The target is a DUF1573 domain-containing protein from Bacteroidota.

Target sequence: MKKLVVLAAGLLVFTACNNAADRIEAPTEPASETMMEALPAISFDTDFHDFGEIQEGEVVNYTFNFTNEGEGPLIISNAQGSCGCTVPQWPRQPIAPGATGEIKVSFNSSGRAGKQDKRVTLTTNAVPQTKVLNITSTVISNK

Starting binder: GNDDDDDETIERFKEAFDLNFEYVIEKLIKEKGGLSEEEREELRKEYKKEYDEFMENQLKKLRKALKKQQ

Computed backbone of the complex, before any changes:
Amino acid sequence: MKKLVVLAAGLLVFTACNNAADRIEAPTEPASETMMEALPAISFDTDFHDFGEIQEGEVVNYTFNFTNEGEGPLIISNAQGSCGCTVPQWPRQPIAPGATGEIKVSFNSSGRAGKQDKRVTLTTNAVPQTKVLNITSTVISNK
Amino acid sequence: GNDDDDDETIERFKEAFDLNFEYVIEKLIKEKGGLSEEEREELRKEYKKEYDEFMENQLKKLRKALKKQQ
Repeated sequence: MKKLVVLAAGLLVFTACNNAADRIEAPTEPASETMMEALPAISFDTDFHDFGEIQEGEVVNYTFNFTNEGEGPLIISNAQGSCGCTVPQWPRQPIAPGATGEIKVSFNSSGRAGKQDKRVTLTTNAVPQTKVLNITSTVISNK
Repeated sequence: GNDDDDDETIERFKEAFDLNFEYVIEKLIKEKGGLSEEEREELRKEYKKEYDEFMENQLKKLRKALKKQQ
């Protein structure tokens, strides 16, 4: 009866002058460029922490602070330590544009004497997808 | 990590970019002063192909990065 006819005719003709809708470019920018404008951007004050000298057997913790400086929601899909001794904690919910969050990193020095360089690798919906955080320590043994 | 952790990471990654896609569409709707439901659906169709290509490229990069961690 009329639902489909009204939709097709009314919308295209009334928004512009004669055939001007055909002259008005559809969104010419590829979706990839539009997506880039709405992507998050994860920004850390520091991506490195040095625990200094610690006693073997200690568990030490550091909190990396970040801001989503982009225009879209930030999601951290994963955070993984370079060893089982390095355990990250990260927010699972979306981080709004301009909002902040924390990556808490725990390092267990048991059985790991000497210089220890460890990483936490974040996977995000930013570009590039991967962000690396570094921690270092010098683990002192009682031997 | 292992294959199960990688699958969960990939799934969350897809969900994240689906959220970004909806964010882009709402931003465009706002710039146009609002759209009818039919106009919104047409806008999504128009962007869908390029979104899928963007997603596949990002997934390719993610899978490559996950293999390096193994």

All structures and binding effects here are computed predictions, not experimental measurements.

## Round 1: position 19

The binder's L19, on helix 1, rests against target P73 and P94. We examine L to N at position 19, and the result is a loss in predicted binding. No reliable bound structure emerges; a polar amide probably suits the nonpolar proline rings poorly.

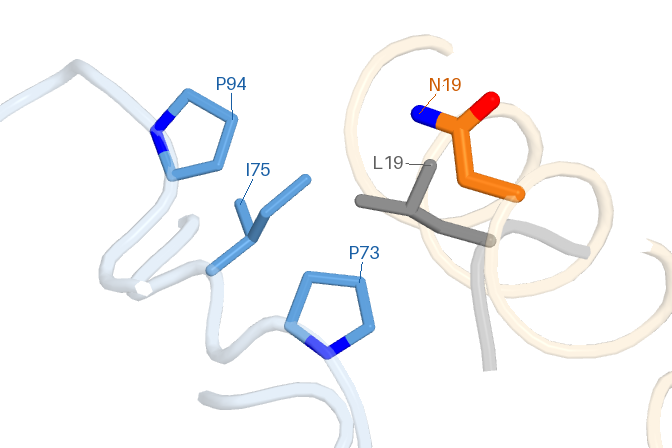
L to N at position 19 (old side chain gray, new orange), with target P73, I75 and P94 (blue). Here and below, any dashes link polar atoms that lie close in one sampled model; a bond that most other predictions lack is treated as absent in the text.

## Round 2: positions 19, 20, 65

Three mutations come together: L to Y at position 19, N to Q at 20, and A to D at 65. L19 touches the two prolines, N20 hydrogen-bonds to target A38's backbone, and A65, on helix 2, has no lasting contact. Predicted affinity is far higher, so this becomes the working design.

Y19 additionally covers target I75, Q20 keeps the backbone bond, and D65 hydrogen-bonds to target T130. Broader packing and the new bond may both help, but their shares cannot be separated.

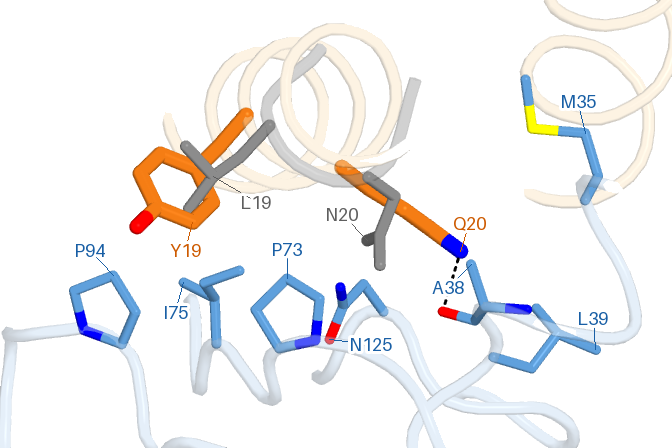
L to Y at position 19 and N to Q at 20, with target A38, P73, I75 and P94.

## Round 3: position 51

Y to W at position 51 enlarges a ring lying against target M35. It is a keeper, predicted to bind better. W51 meets the same methionine, perhaps covering its flexible, nonpolar side chain more fully.

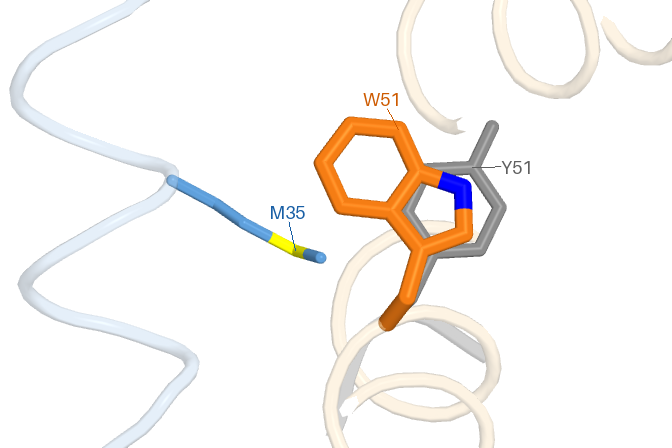
Y to W at position 51, with target M35.

## Round 4: positions 9, 23

Next come T to Y at position 9 and Y to A at 23. T9 hydrogen-bonds to target N78 and touches target T123; Y23 leans on target P73. With both changes, the binder is expected to hold far more loosely, and we discard them. The pose is uncertain; crowding at 9 or lost packing at 23 could be responsible.

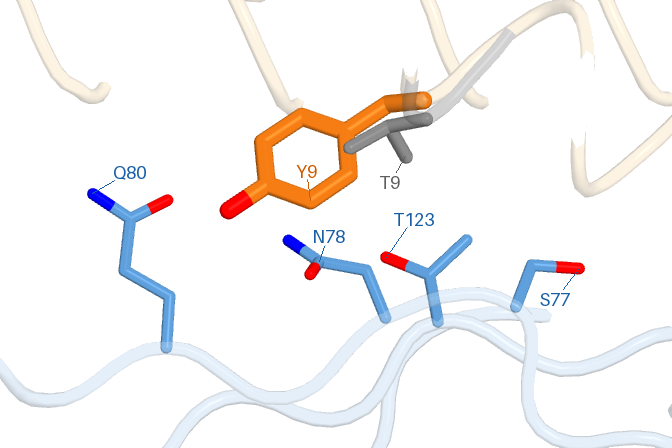
T to Y at position 9, overlaid on the earlier pose, with target N78 and T123.

## Round 5: positions 46, 62, 65

We combine E to T at position 46, L to I at 62, and D to E at 65. E46 grazes target P27, L62 contacts target T123, and D65 bonds to target T130. The predicted effect on binding is a large reduction, so the working design stands. With no dependable pose, contacts cannot explain why.

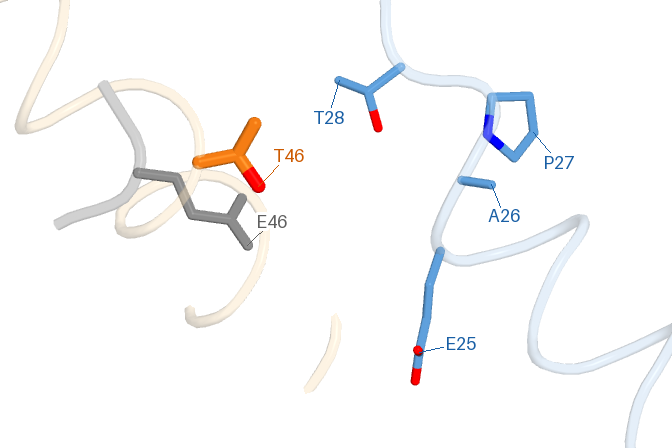
E to T at position 46, with target E25 through T28.

## Round 6: positions 46, 58, 61

The mutations are E to L at position 46, Q to F at 58, and K to M at 61. E46 skims target P27, while K61 skims target Q129, which hydrogen-bonds to the binder's Q58 backbone. The result is a large loss in computed binding, and none is kept. The binder cannot be placed confidently; making three polar sites greasy may be unfavorable.

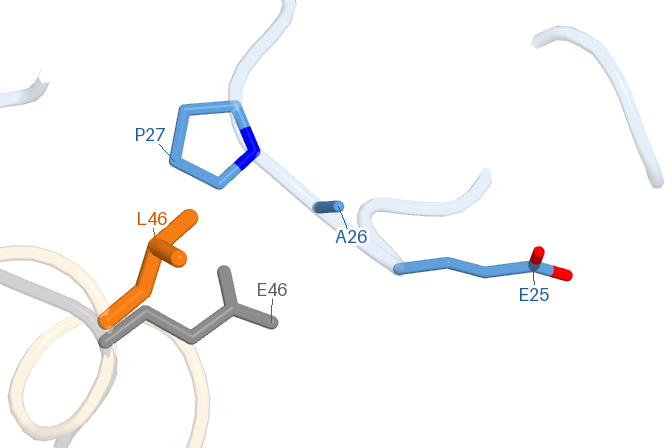
E to L at position 46, overlaid on the earlier pose, with target E25, A26 and P27.

## Round 7: position 21

F to M at position 21 replaces another ring touching target M35. Predicted affinity is far lower than the working design's, so F21 stays. M21 makes no persistent target contact, suggesting that a flexible chain cannot stand in for the ring.

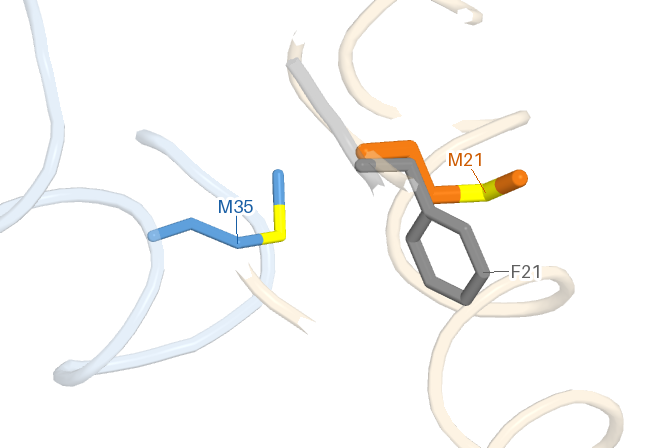
F to M at position 21, with target M35.

## Round 8: position 21

F to W at position 21 enlarges that same neighbor of target M35. We drop it, as it is predicted to bind worse. W21 also loses steady contact, so phenylalanine's particular shape seems to matter beyond aromaticity.

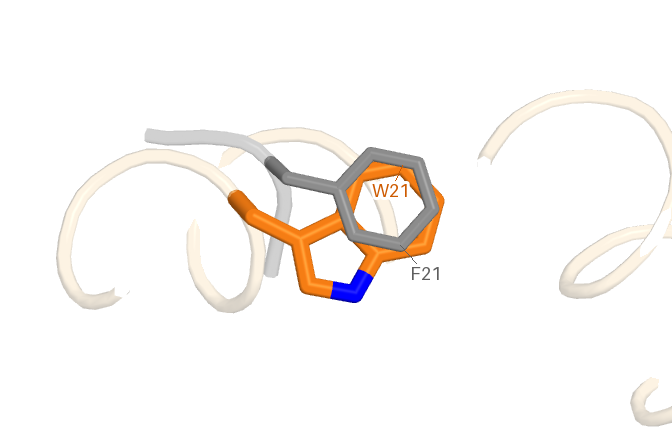
F to W at position 21, with the old binder overlaid on the new pose.

## Round 9: position 20

Q20 hydrogen-bonds to target N125. Once we make Q to V at position 20, modelled binding is far looser, so Q20 remains. V20 only brushes target A38, P73 and N125, probably because it lacks glutamine's reach and hydrogen-bonding amide.

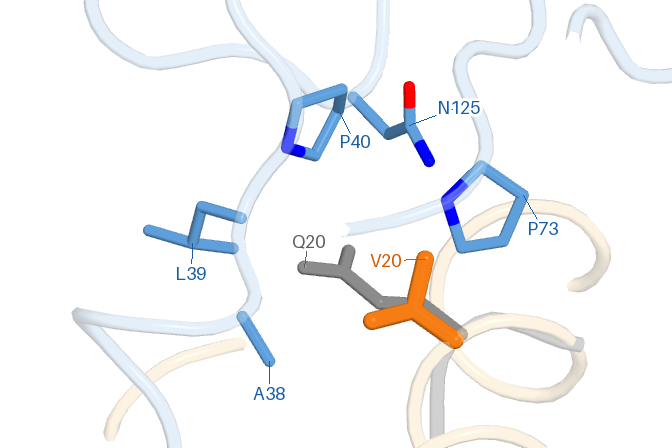
Q to V at position 20, with target A38, P73 and N125.

## Round 10: position 23

Y23 lies against target P73. The predicted effect of Y to W at position 23 is improved binding, and we carry it forward. W23 spans target E71, G72, P73 and P97; its broader ring likely suits this glycine and proline surface.

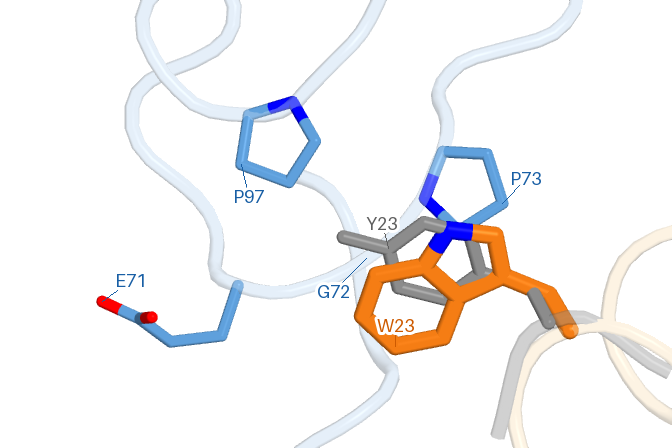
Y to W at position 23, with target E71, G72, P73 and P97.

## Round 11: position 58

Q58 bonds through its backbone to target Q129. We examine Q to M at position 58, find a large loss in predicted binding, and reject it. M58 keeps that bond and adds packing against target V127 and Q129, so the contacts leave the loss unexplained.

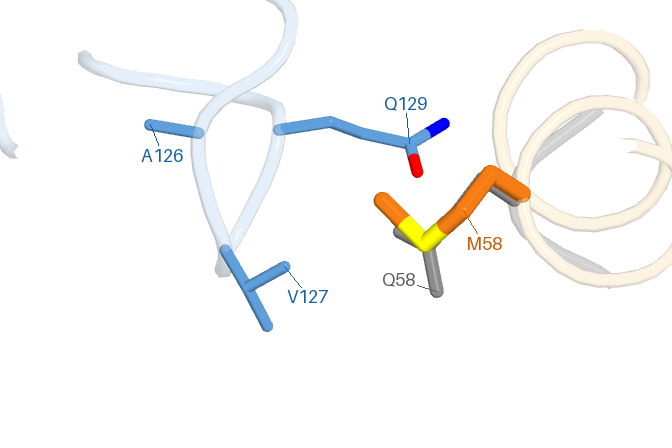
Q to M at position 58, with target A126, V127 and Q129.

## Round 12: position 24

V to L at position 24 lengthens a side chain that scarcely reaches target A38. Computed affinity is higher, and L24 joins the working design. It settles against target M35 and A38, plausibly filling a nonpolar gap.

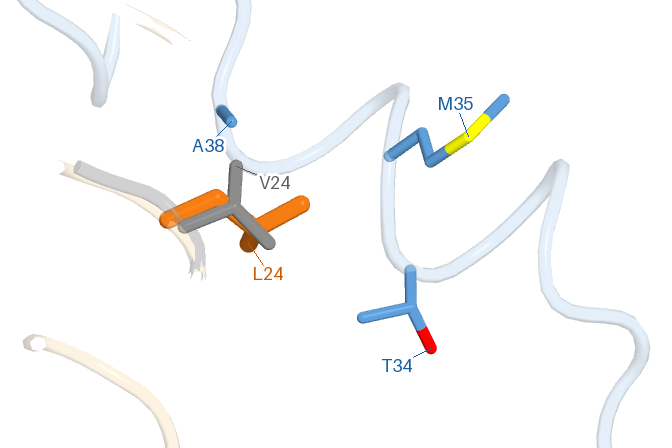
V to L at position 24, with target T34, M35 and A38.

## Round 13: positions 12, 65

We pair R to Q at position 12 with D to G at 65. R12 hydrogen-bonds to target S77 and N78, and D65 to target T130. This variant is dropped, with weaker predicted binding. Q12 still touches target S77 but loses the side-chain bonds, and G65 has no stable partner. Either loss could matter, as could glycine's tendency to loosen helices.

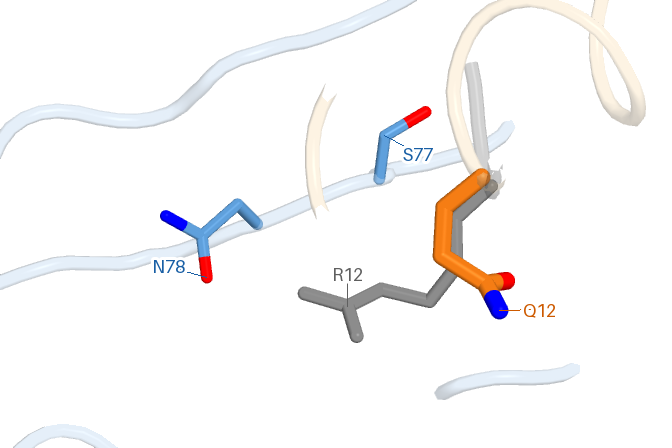
R to Q at position 12, with target S77 and N78.

## Round 14: position 69

Q69, near the binder's end, lightly touches target Q80 and T121. With Q to M at position 69, the binder is predicted to bind about as before, so Q69 stays. M69 packs against both residues, but contacts at a helix tip may be too mobile to add much.

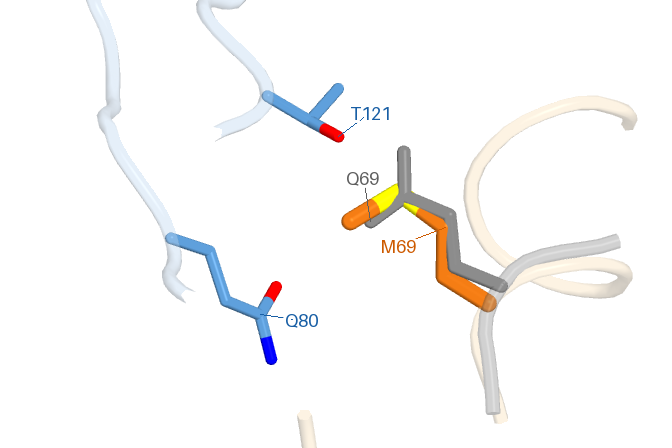
Q to M at position 69, with target Q80 and T121.

## Round 15: positions 23, 24

We try W to Y at position 23 with L to K at 24. W23 covers target A38 and E71 through P73; L24 meets target M35 and A38. The effect is a large reduction in predicted binding, and neither is kept. Y23 reaches only target G72 and P73, while K24 lies along target T34, M35 and A38. Reduced coverage and a charge in a largely nonpolar patch may both cost.

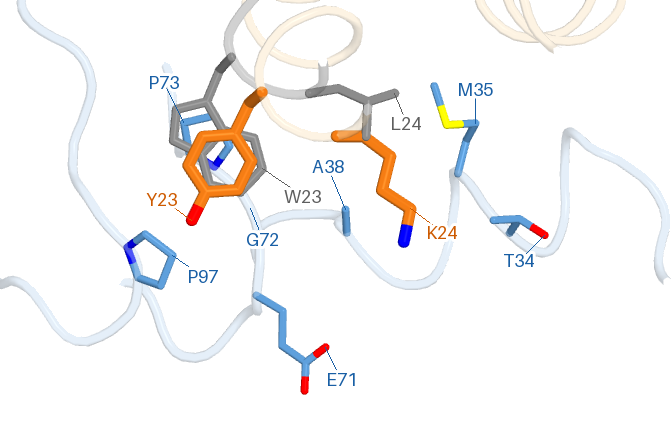
W to Y at position 23 and L to K at 24, with target M35, A38 and P73.

## Round 16: positions 12, 47, 65

The mutations are R to T at position 12, Y to W at 47, and D to L at 65. R12 bonds to target S77 and N78, Y47 rests on target A31 and T34, and D65 bonds to target T130. The result is a large predicted loss against the working design, which stands. W47 adds target M35, but T12 and L65 lack their predecessors' hydrogen bonds, possibly outweighing the extra packing.

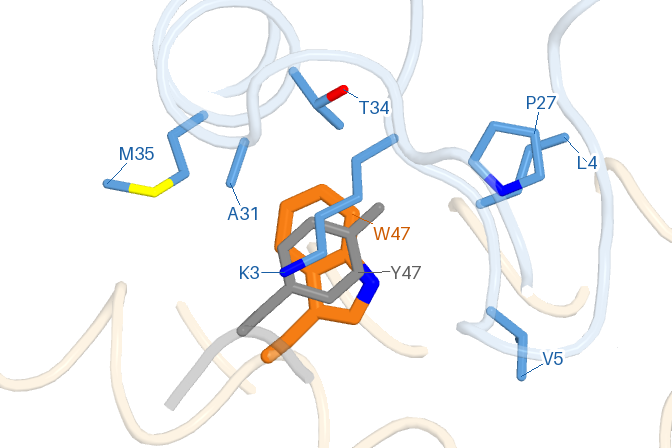
Y to W at position 47, with target A31, T34 and M35.

## Round 17: positions 47, 51, 54

We make Y to T at position 47, W to A at 51, and F to L at 54. Together these rings cover target A31, T34, M35, L39 and V127. Modelled affinity is far lower, so the rings stay. T47 retains only target A31, A51 and L54 touch only target M35, and the binder shifts. The aromatic cluster probably helps seat helix 2.

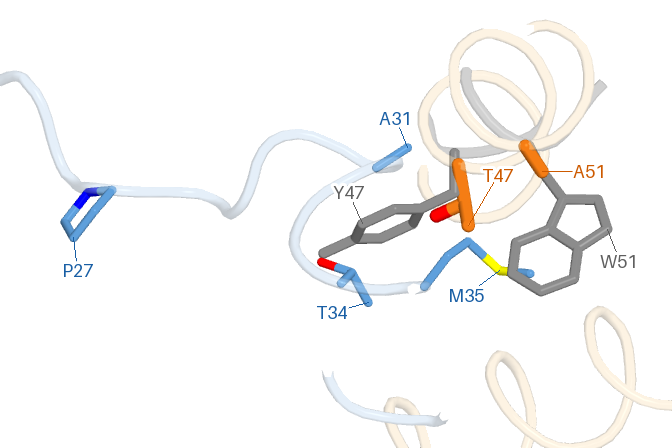
Y to T at position 47 and W to A at 51, with target A31, T34 and M35.

## Round 18: positions 13, 50

We combine F to N at position 13 with E to P at 50. F13 contacts target T123 and Q129; E50 contacts target A31 and M35. The pair is a keeper, predicted to bind better.

N13 hydrogen-bonds to target S77, Q129 and the T124 backbone, while P50 touches target M35. An amide, both donor and acceptor, plausibly suits this polar patch, though neither mutation is tested alone and proline usually strains a helix.

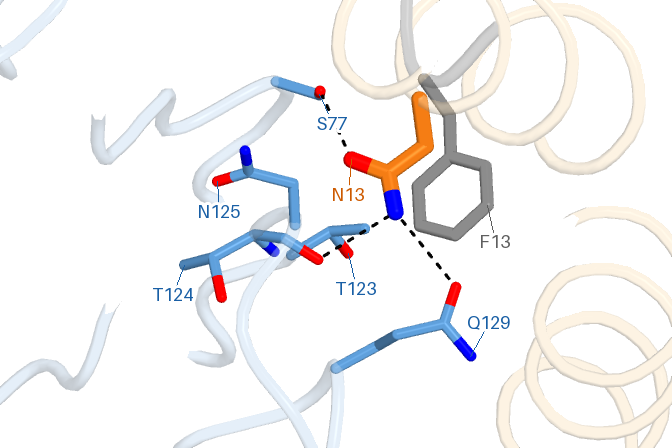
F to N at position 13, with target S77, T123, T124 and Q129.

## Round 19: position 69

Q69 now hydrogen-bonds to target T121. Once we make H its replacement (Q to H at position 69), expected binding is about unchanged, and we retain Q69. H69 merely grazes target T121, T130 and V132, again suggesting that this position contributes little.

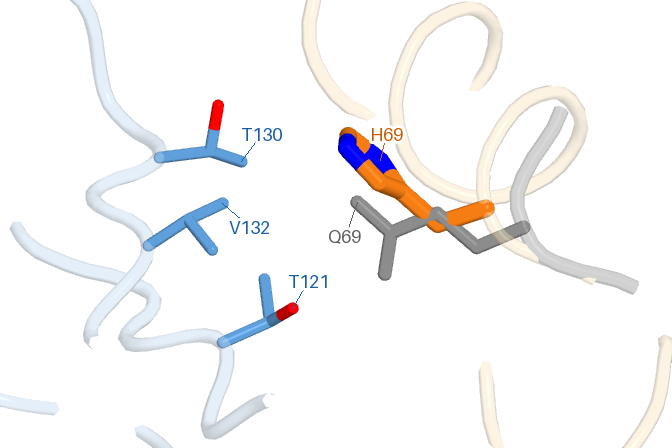
Q to H at position 69, with target T121, T130 and V132.

## What the target wants

The best design overall, predicted to bind far better than the start, is: GNDDDDDETIERNKEAFDYQFEWLIEKLIKEKGGLSEEEREELRKEYKKPWDEFMENQLKKLRKDLKKQQ

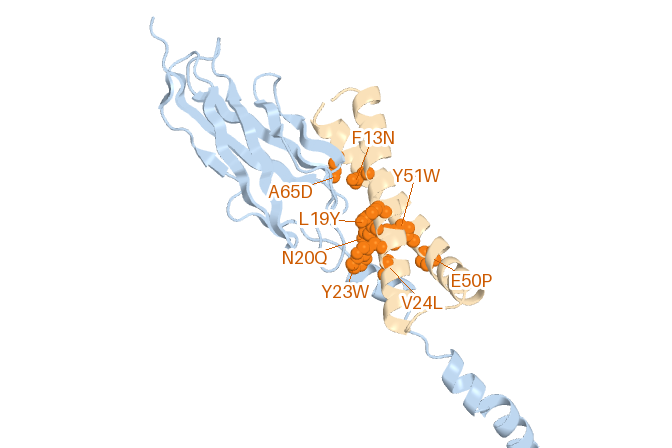
The final complex, with the target pale blue, the binder pale orange and mutated side chains as orange spheres.

The predictions favor broad aromatics at binder positions 19 and 23, over the target surface around P73. Around target M35, they favor leucine at binder position 24 and rings at 47, 51 and 54, particularly W51. Phenylalanine at 21 outperforms both alternatives tried.

Polar patches appear to want hydrogen-bonding partners: binder T9, R12 and N13 along target S77 and N78, and binder Q20 between target A38 and N125. Binder Q58, beside target Q129, is also favored. Support for binder positions 9, 12, 13, 47 and 54 comes only from combined mutations, as does that for D65, whose bond is absent from the final interface.

The predictions argue against shrinking the aromatic cluster, placing polar or charged side chains on the nonpolar patches, and trading binder Q20 or Q58 for hydrophobic residues. Position 69 tolerates both substitutions tried, with no predicted gain.